# Substitutions in an antibody Fv directed at KhpA

The binder, an antibody Fv, covered a surface of helix, strand and loop on the RNA-binding protein KhpA from Verrucomicrobiae. All structures and outcomes here were computed, and none was measured.

Target sequence: MQEFLEYVVVQLIKHPEGASVLHDQNGEKHLYRIRLHPDDAGRVIGRNGKTIGAIRSLAIASAQFHNIRVDVELEETEAS

Starting design: VH: QVQLQESGPGLVKPSETLSLTCSVSGASLSGYSWIWIRQPAGKGLEWIGRFYDGSSPKYNPSLRSRVTMSVDTSKNQFSLKLTSVTAADTAVYYCARGKREPIGIIPFAYWGQGTLVTVSS VL: DIQMTQSPATLSASVGDRVSITCRASQSIHNYLAWYQQKPGKAPKLLIYKANKLESGVPSRFSGSGSGSEFTLTISSLQPDDFAIYYCQQHFDYPLTFGQGTKVEIK

Modelled complex:
């Protein structure tokens, strides 16, 4: 899942060196947080959140096939 | 095949500027992270900074006031300057290239052989 | 800054032994942990990245495990070529930081 999300994200961003997919697991629940360069957040969110929504839907569908609970969210951007 | 080679003076006087160059063959500088690391004799590794084309350099905060990295694309080289050196800056200096991964802060897959810089009167 | 602490500082073992080195981060680094091997007079060599991914050309007796703040490098059957100092490094956040090293000595 992490590698899959990495390949999807790289297609949308201009600063791959400032991005990563963070994975946290609590039992059967998997949280993937996407860390981005501040200039790339809009590209991943998309108009009305449609791009991040599509990414999340694909991840959830894939995880249900394997009986795994996942969520995908953007990590909060630090001011600096 | 990618090769990295450090070059520069092996001896630098206190208070002067340490200058090193990393020559890169077998790859373009674009699309990779380029790194300086140092290791004092018998001690651990310290990250100095990272260059990625199109982005501002990242420096270790402990050295940020004294360090500058630069690139010369026509010579396929990247360089390190460390000002106001003391004996504490004596170390083996390595240049390195990051792994080829689609995103992220990348571990160092290719290293130069290292060059010893001694700070002494 | 994320501090990386390795244990043990020195490990003595025989050829064929299974050995493990532990690395602990001062905060969660998820799976962004690399392992390097350094032999005397040589530059470090990348062995493992993202906690458990084996770098190309590295023997399969090397493996990594762990996530969050505690990680392990395992050599399943120690060989004479494995005498070296091993470093962990977090590649999660700047400044990038290394553990202090573990020296593996062959009895």
């Amino acid at each position: 899942m992490q590698e899959f999300l990495e390949y999807v994200v790289v297609q949308l961003i201009k600063h791959p060196e400032g991005a990563s997919v963070l994975h946290d697991q609590n039992g059967e629940k998997h949280l993937y947080r996407i860390r981005l360069h501040p200039d790339d957040a809009g590209r991943v969110i998309g108009r009305n959140g449609k791009t991040i929504g599509a990414i999340r839907s694909l991840a959830i569908a894939s995880a249900q096939f394997h009986n795994i609970r996942v969520d995908v969210e953007l990590e909060e951007t630090e001011a600096s | 095949q990618v090769q990295l080679q450090e070059s520069g003076p092996g001896l630098v006087k206190p208070s002067e500027t340490l200058s090193l160059t990393c020559s890169v063959s077998g790859a373009s500088l674009s699309g990779y992270s380029w790194i300086w690391i140092r290791q004092p004799a018998g001690k651990g590794l310290e990250w100095i900074g990272r260059f990625y084309d199109g982005s501002s350099p990242k420096y270790n905060p402990s050295l940020r006031s004294r360090v500058t990295m630069s690139v010369d694309t026509s010579k396929n080289q990247f360089s390190l300057k460390l000002t106001s050196v003391t004996a504490a800056d004596t170390a083996v200096y390595y240049c390195a290239r990051g792994k080829r991964e689609p995103i992220g802060i990348i571990p160092f897959a290719y290293w130069g052989q290292g060059t010893l810089v001694t700070v002494s009167s | 800054d994320i501090q990386m602490t390795q244990s043990p500082a020195t490990l003595s073992a025989s050829v064929g032994d299974r050995v493990s080195i532990t690395c602990r981060a001062s905060q969660s680094i998820h799976n962004y942990l690399a392992w390097y091997q350094q032999k005397p007079g040589k530059a470090p060599k990348l062995l493992i990245y993202k906690a458990n991914k084996l770098e190309s050309g590295v023997p399969s007796r090397f493996s990594g495990s762990g996530s969050g703040s505690e990680f392990t490098l395992t050599i399943s059957s120690l060989q004479p070529d494995d005498f070296a100092i091993y470093y962990c490094q977090q590649h999660f956040d700047y400044p990038l930081t290394f553990g202090q090293g573990t020296k593996v000595e062959i009895k």

Binder residues carry H: (heavy chain) or L: (light chain), and target residues have no prefix. Numbering is sequential along each chain. Each variant was compared with the baseline, the best design up to that point.

## 1. H:Ser55, L:His30 and L:Asp93

Glutamate in place of H:Ser55, tyrosine in place of L:His30 and glutamate in place of L:Asp93 gave a probable improvement. Position H:55 switched its hydrogen bond from Glu17 to His15, while Glu17 gained a hydrogen bond from H:Ser33 and a salt bridge from H:Arg50. L:Tyr30 still packed against Leu22 but bonded to Arg33 instead of Asp24. L:Glu93 made no steady contact, and L:Phe92 lost its backbone bond to Arg35. All three substitutions entered the baseline, their separate contributions unresolved.

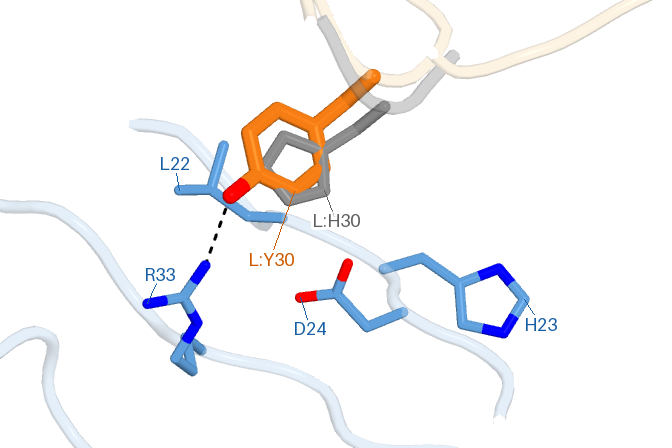
Tyrosine (orange) in place of L:His30 (gray), with target residues Leu22, His23, Asp24 and Arg33 (blue). In every panel, a dashed line is a polar contact in that particular model; a bond that most other predictions lack is treated as absent in the text.

## 2. H:Ser33 and H:Pro102

With threonine in place of H:Ser33 and aspartate in place of H:Pro102, predicted affinity fell sharply. No reliable pose emerged. The serine had bonded to Glu17 and the proline had rested on Val10. A carboxylate may suit that nonpolar spot poorly, especially near acidic Glu6.

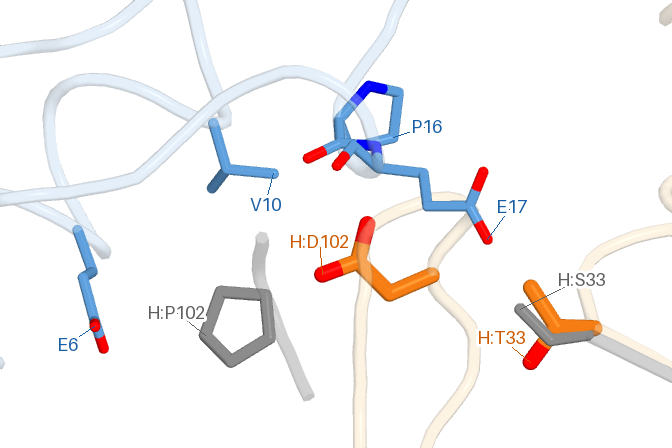
Aspartate in place of H:Pro102 and threonine in place of H:Ser33, overlaid on the baseline pose near Val10 and Glu17.

## 3. L:Tyr30

The variant with serine in place of L:Tyr30 was predicted to bind worse. Serine retained contact with Leu22 but lost the bond to Arg33, probably for lack of reach. Nearby, L:Tyr32 shifted its hydrogen bond from Gln2 to Glu6.

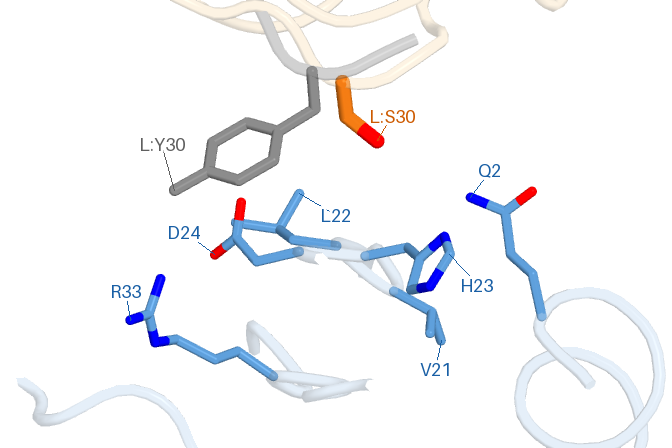
Serine in place of L:Tyr30, with Leu22, Asp24 and Arg33.

## 4. H:Pro102 and H:Gly104

Leucine in place of H:Pro102 and glutamine in place of H:Gly104 caused a probable large impairment. The complex could not be placed with confidence. The glycine had formed backbone-to-backbone hydrogen bonds with Pro16 and Ala19, a close approach that may leave no room for a side chain. Losing proline may also have loosened the loop.

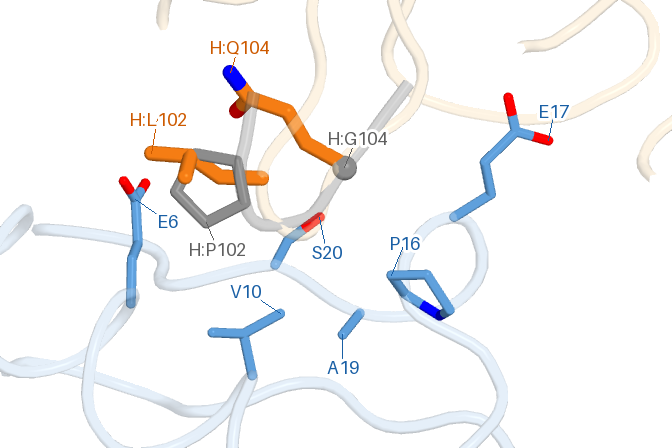
Leucine in place of H:Pro102 and glutamine in place of H:Gly104, with Val10, Pro16 and Ala19.

## 5. H:Arg50, H:Gly104 and H:Ile105

The binder received alanine in place of H:Arg50, serine in place of H:Gly104 and aspartate in place of H:Ile105, and its computed affinity dropped steeply. The pose was uncertain. Alanine could not supply the salt bridge to Glu17, and aspartate put a like charge where isoleucine had grazed that residue. Serine may also have disturbed the glycine's backbone pairing.

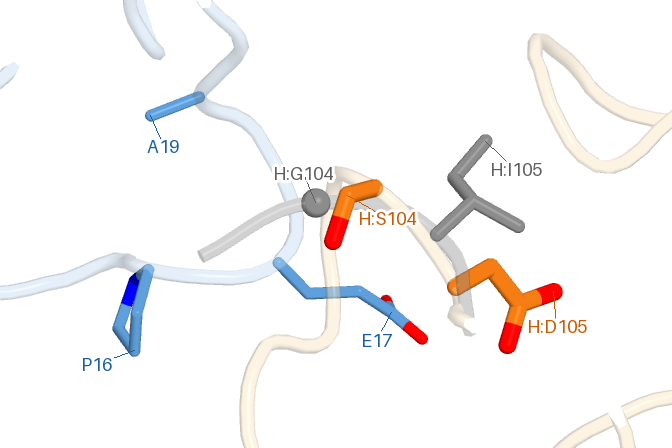
Serine in place of H:Gly104 and aspartate in place of H:Ile105, superimposed on the baseline pose beside Pro16, Glu17 and Ala19.

## 6. H:Tyr52 and L:Tyr32

The variant with serine in place of H:Tyr52 and alanine in place of L:Tyr32 was expected to bind less well. H:Ser52 bonded to Glu17, which the tyrosine had only brushed, but L:Tyr94 lost its own bond there. L:Ala32 gave up packing on Ser20 and bonds to Gln2 and the Val21 backbone. New bonds from L:Asn31 to the His23 backbone apparently did not compensate.

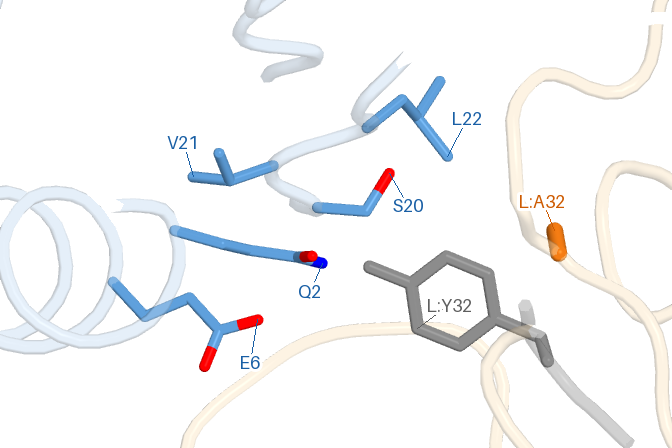
Alanine in place of L:Tyr32, with Gln2, Ser20, Val21 and Leu22.

## 7. H:Ile106 and L:Tyr32

Proline in place of H:Ile106 and phenylalanine in place of L:Tyr32 yielded a probable improvement. Phenylalanine gave up the tyrosine's hydrogen bonds and packed against Leu22, a suitably nonpolar partner. The new proline only skimmed Glu17 but may have stiffened the third heavy-chain binding loop (CDR-H3), where H:Pro102 gained contact with Glu6. Both substitutions were carried forward.

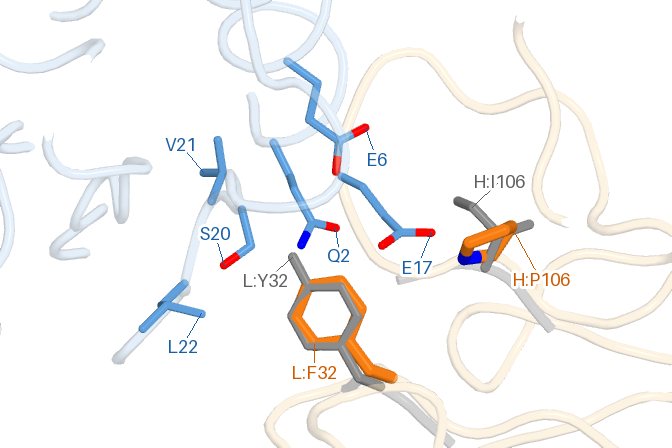
Phenylalanine in place of L:Tyr32 and proline in place of H:Ile106, with Glu17, Ser20 and Leu22.

## 8. L:Phe92

With valine in place of L:Phe92, predicted affinity rose. Ring packing against Arg35 gave way to a backbone hydrogen bond with it, and L:Tyr30 gained packing on Asp24, although H:Pro102 lost contact with Glu6. The smaller side chain may have let the light chain settle closer. Valine joined the baseline.

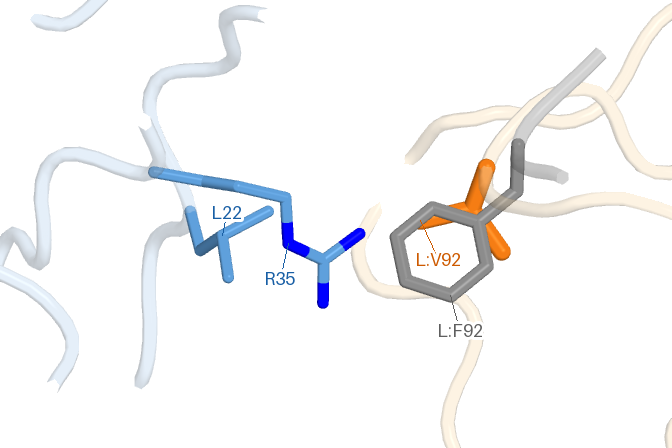
Valine in place of L:Phe92, with Leu22 and Arg35.

## 9. H:Ile103, L:Tyr30 and L:Phe32

The variant with valine in place of H:Ile103, asparagine in place of L:Tyr30 and tyrosine in place of L:Phe32 was predicted to bind far worse. The shorter valine kept Glu6, Val10 and Ala19 but lost Pro16 and Ser20. Asparagine bonded to Asp24 and the His23 backbone instead of Arg33, and covered less of the strand. L:Tyr32 regained its bond to the Val21 backbone, evidently too little to offset the losses.

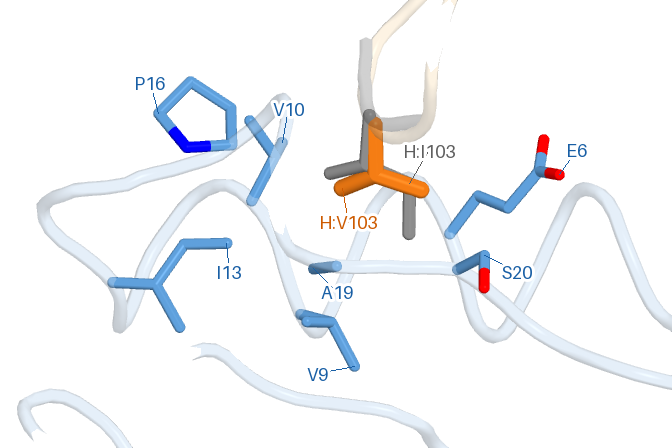
Valine in place of H:Ile103, with Glu6, Val10, Pro16, Ala19 and Ser20.

## 10. H:Arg50, H:Gly104 and L:Lys50

Lysine in place of H:Arg50, isoleucine in place of H:Gly104 and threonine in place of L:Lys50 brought a probable severe impairment. No dependable pose was found. Lysine preserved the charge that had paired with Glu17, but threonine removed the one paired with Glu6. The branched isoleucine plausibly obstructed backbone pairing with Pro16 and Ala19.

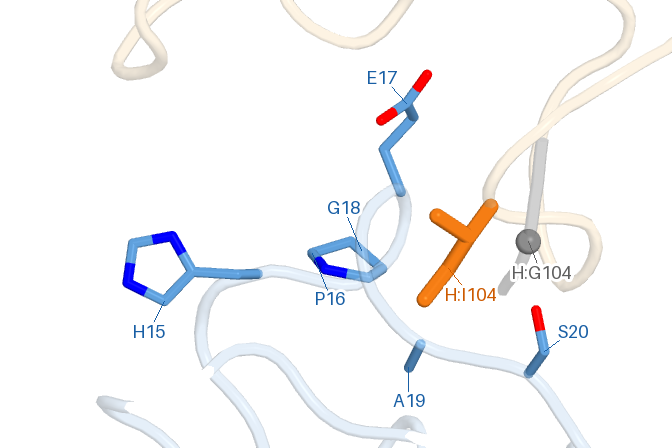
Isoleucine in place of H:Gly104, laid over the baseline pose near Pro16, Glu17 and Ala19.

## 11. H:Ile103 and L:Tyr30

With valine in place of H:Ile103 and asparagine in place of L:Tyr30, modelled affinity fell heavily. Valine kept Pro16 this time but again lost Ser20, and asparagine again traded Arg33 for bonds to Asp24 and the His23 backbone. The loss in variant 9 therefore did not require L:Tyr32, although the two shared substitutions remained unseparated.

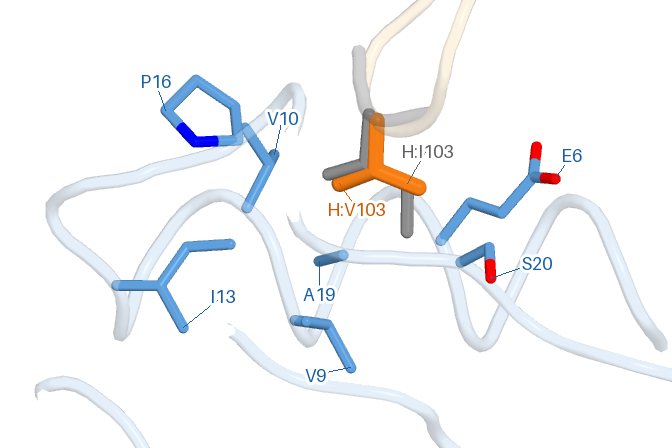
Valine in place of H:Ile103, with Val10, Pro16, Ala19 and Ser20.

## 12. H:Glu55

The variant with tyrosine in place of H:Glu55 was computed to bind much worse. Glutamate had packed against and bonded to His15. Tyrosine bonded to the backbone of His15 and Gly18 and packed on both, as well as on His37. These broader contacts did not explain the loss, though a carboxylate may simply suit the histidine better.

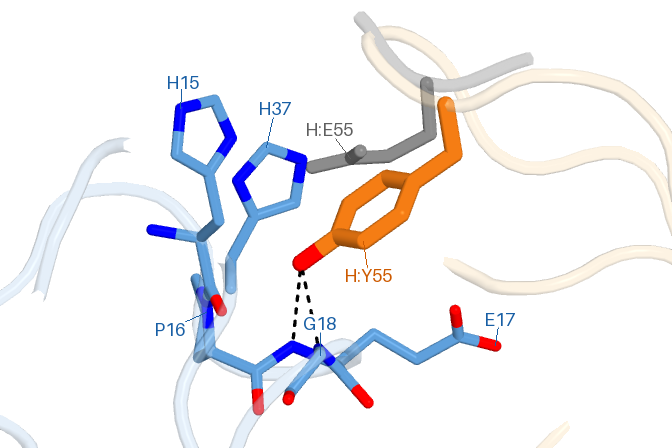
Tyrosine in place of H:Glu55, with His15, Gly18 and His37.

## 13. H:Pro102 and L:Lys50

Serine in place of H:Pro102 and leucine in place of L:Lys50 produced a probable large impairment. The binding mode became uncertain. Both residues had gripped the target's first helix, proline by packing on Tyr7 and Val10 and lysine through a salt bridge to Glu6. Neither replacement offered the same chemistry.

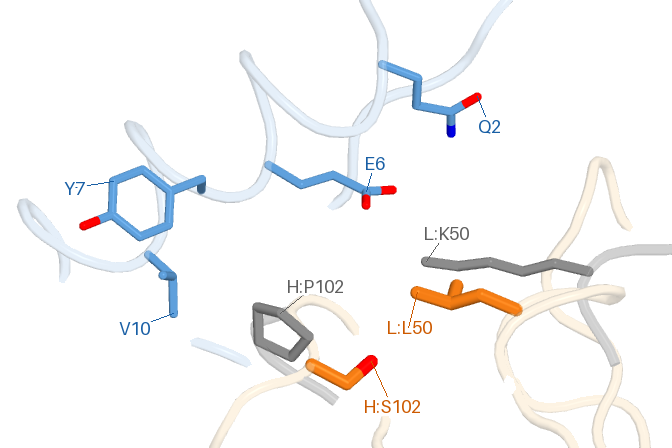
Serine in place of H:Pro102 and leucine in place of L:Lys50, with Glu6, Tyr7 and Val10.

## 14. L:Tyr30, L:Phe32 and L:Tyr94

The binder took phenylalanine in place of L:Tyr30, leucine in place of L:Phe32 and methionine in place of L:Tyr94, and its predicted affinity declined steeply. Lacking a hydroxyl, L:Phe30 lost the bond to Arg33 while still packing on Leu22 and Asp24. L:Leu32, like its predecessor, made only glancing contact. Methionine kept neither the tyrosine's bond to Glu17 nor its packing there, so the lost polar contacts may have contributed.

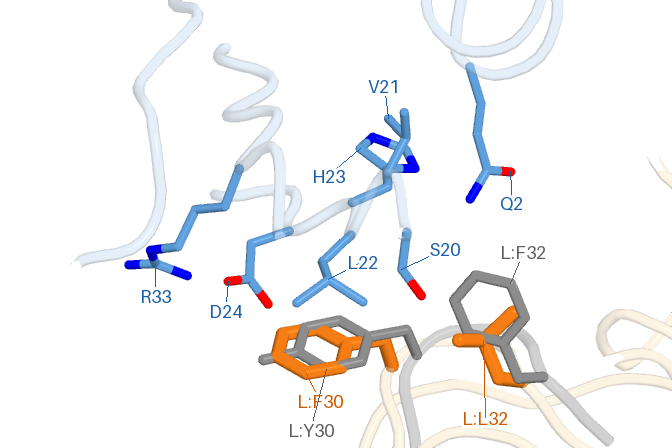
Phenylalanine in place of L:Tyr30 and leucine in place of L:Phe32, with Leu22, Asp24 and Arg33.

## 15. H:Tyr52, L:Tyr30 and L:Phe32

The variant with histidine in place of H:Tyr52, asparagine in place of L:Tyr30 and isoleucine in place of L:Phe32 was expected to bind far worse. Histidine only grazed Glu17, against which tyrosine had packed. Asparagine bonded to the His23 backbone but lost Arg33 and Asp24. Isoleucine made light contact with Ser20 and Leu22, and L:Asn31 lost its bond to Gln2. Both chains thus appeared to loosen their hold.

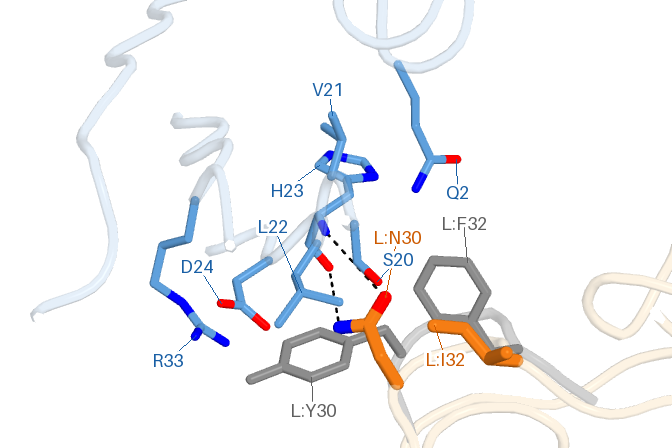
Asparagine in place of L:Tyr30 and isoleucine in place of L:Phe32, with Gln2, Leu22, His23 and Arg33.

## 16. H:Lys99 and H:Pro107

Arginine in place of H:Lys99 and alanine in place of H:Pro107 gave a probable improvement. Neither position touched the target steadily before or after, although H:Pro102 regained packing on Glu6. Any benefit was presumably indirect, through the shape of CDR-H3. Both substitutions were retained.

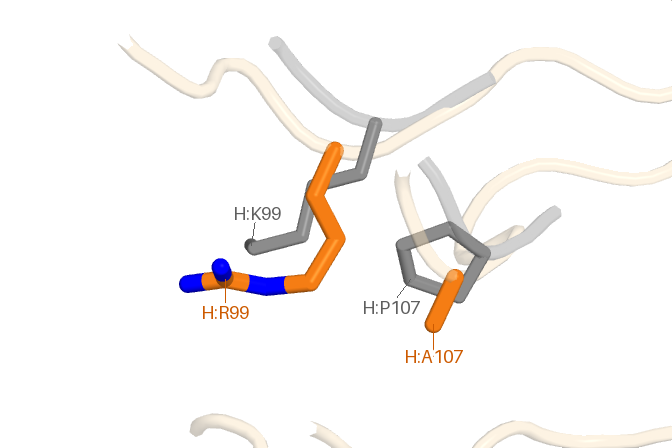
Arginine in place of H:Lys99 and alanine in place of H:Pro107, with no target residue close enough to be drawn.

## 17. H:Arg50 and H:Glu55

With histidine in place of H:Arg50 and glutamine in place of H:Glu55, computed affinity fell. The shorter, largely neutral histidine lost the salt bridge to Glu17, and glutamine no longer bonded to His15. H:Ser33 and L:Tyr94 also lost their bonds to Glu17, suggesting that these contacts depended on one another. H:Tyr52 gained packing on Pro16.

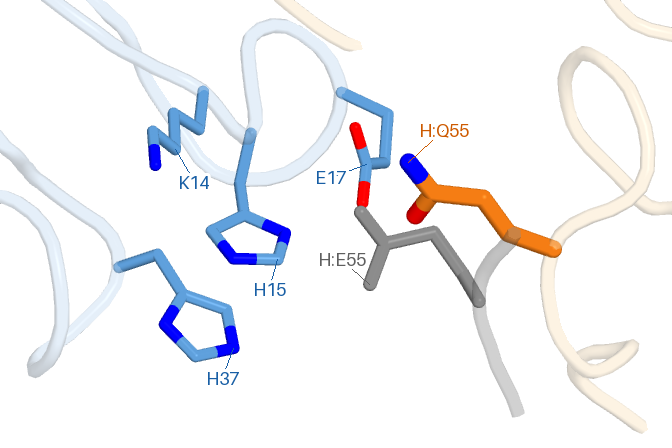
Glutamine in place of H:Glu55, with Lys14, His15, Glu17 and His37.

## The final design and what the target favored

Variant 16 was the best design, with a confidently modelled interface and far better predicted binding than the start. It carried H:Glu55, H:Arg99, H:Pro106, H:Ala107, L:Tyr30, L:Phe32, L:Val92 and L:Glu93.

Final design: VH: QVQLQESGPGLVKPSETLSLTCSVSGASLSGYSWIWIRQPAGKGLEWIGRFYDGESPKYNPSLRSRVTMSVDTSKNQFSLKLTSVTAADTAVYYCARGRREPIGIPAFAYWGQGTLVTVSS VL: DIQMTQSPATLSASVGDRVSITCRASQSIYNFLAWYQQKPGKAPKLLIYKANKLESGVPSRFSGSGSGSEFTLTISSLQPDDFAIYYCQQHVEYPLTFGQGTKVEIK

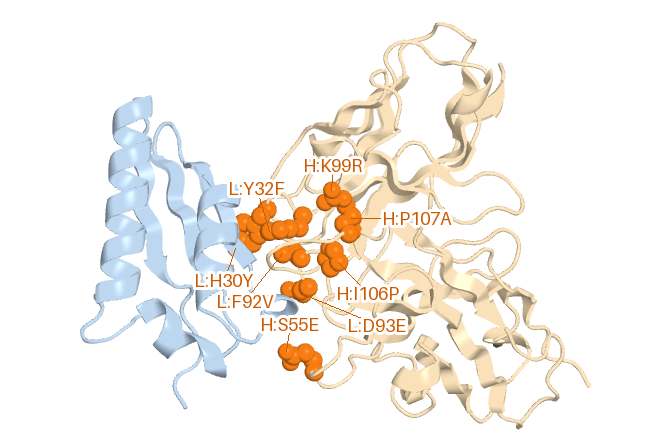
The final complex, with the target pale blue, the binder pale orange and side chains differing from the start as orange spheres.

The predictions favored a CDR-H3 tip with proline at H:102 against Glu6, Tyr7 and Val10, isoleucine at H:103 reaching from that helix to Ser20, and glycine at H:104 pairing with the backbone of Pro16 and Ala19. Every variant that replaced this proline or glycine lacked a reliable pose, though each carried other substitutions too.

Around the tip, the models favored complementary charge and hydrogen bonding. Glu17 was held by H:Arg50, H:Ser33, H:Tyr52 and L:Tyr94, and His15 by H:Glu55. L:Lys50 and L:Lys53 paired with Glu6 and Glu3, and L:Asn31 bonded to Gln2. Over the strand at Leu22 and Asp24, the preferred residue was tyrosine at L:30, although its bond to Arg33 did not persist in the final model. Valine at L:92 was preferred to phenylalanine.

The predictions argued against side chains at H:104, shorter residues at H:103 or L:30, tyrosine at H:55, and removal of the positive charges facing Glu6 and Glu17. Additional contacts alone did not guarantee better predicted binding.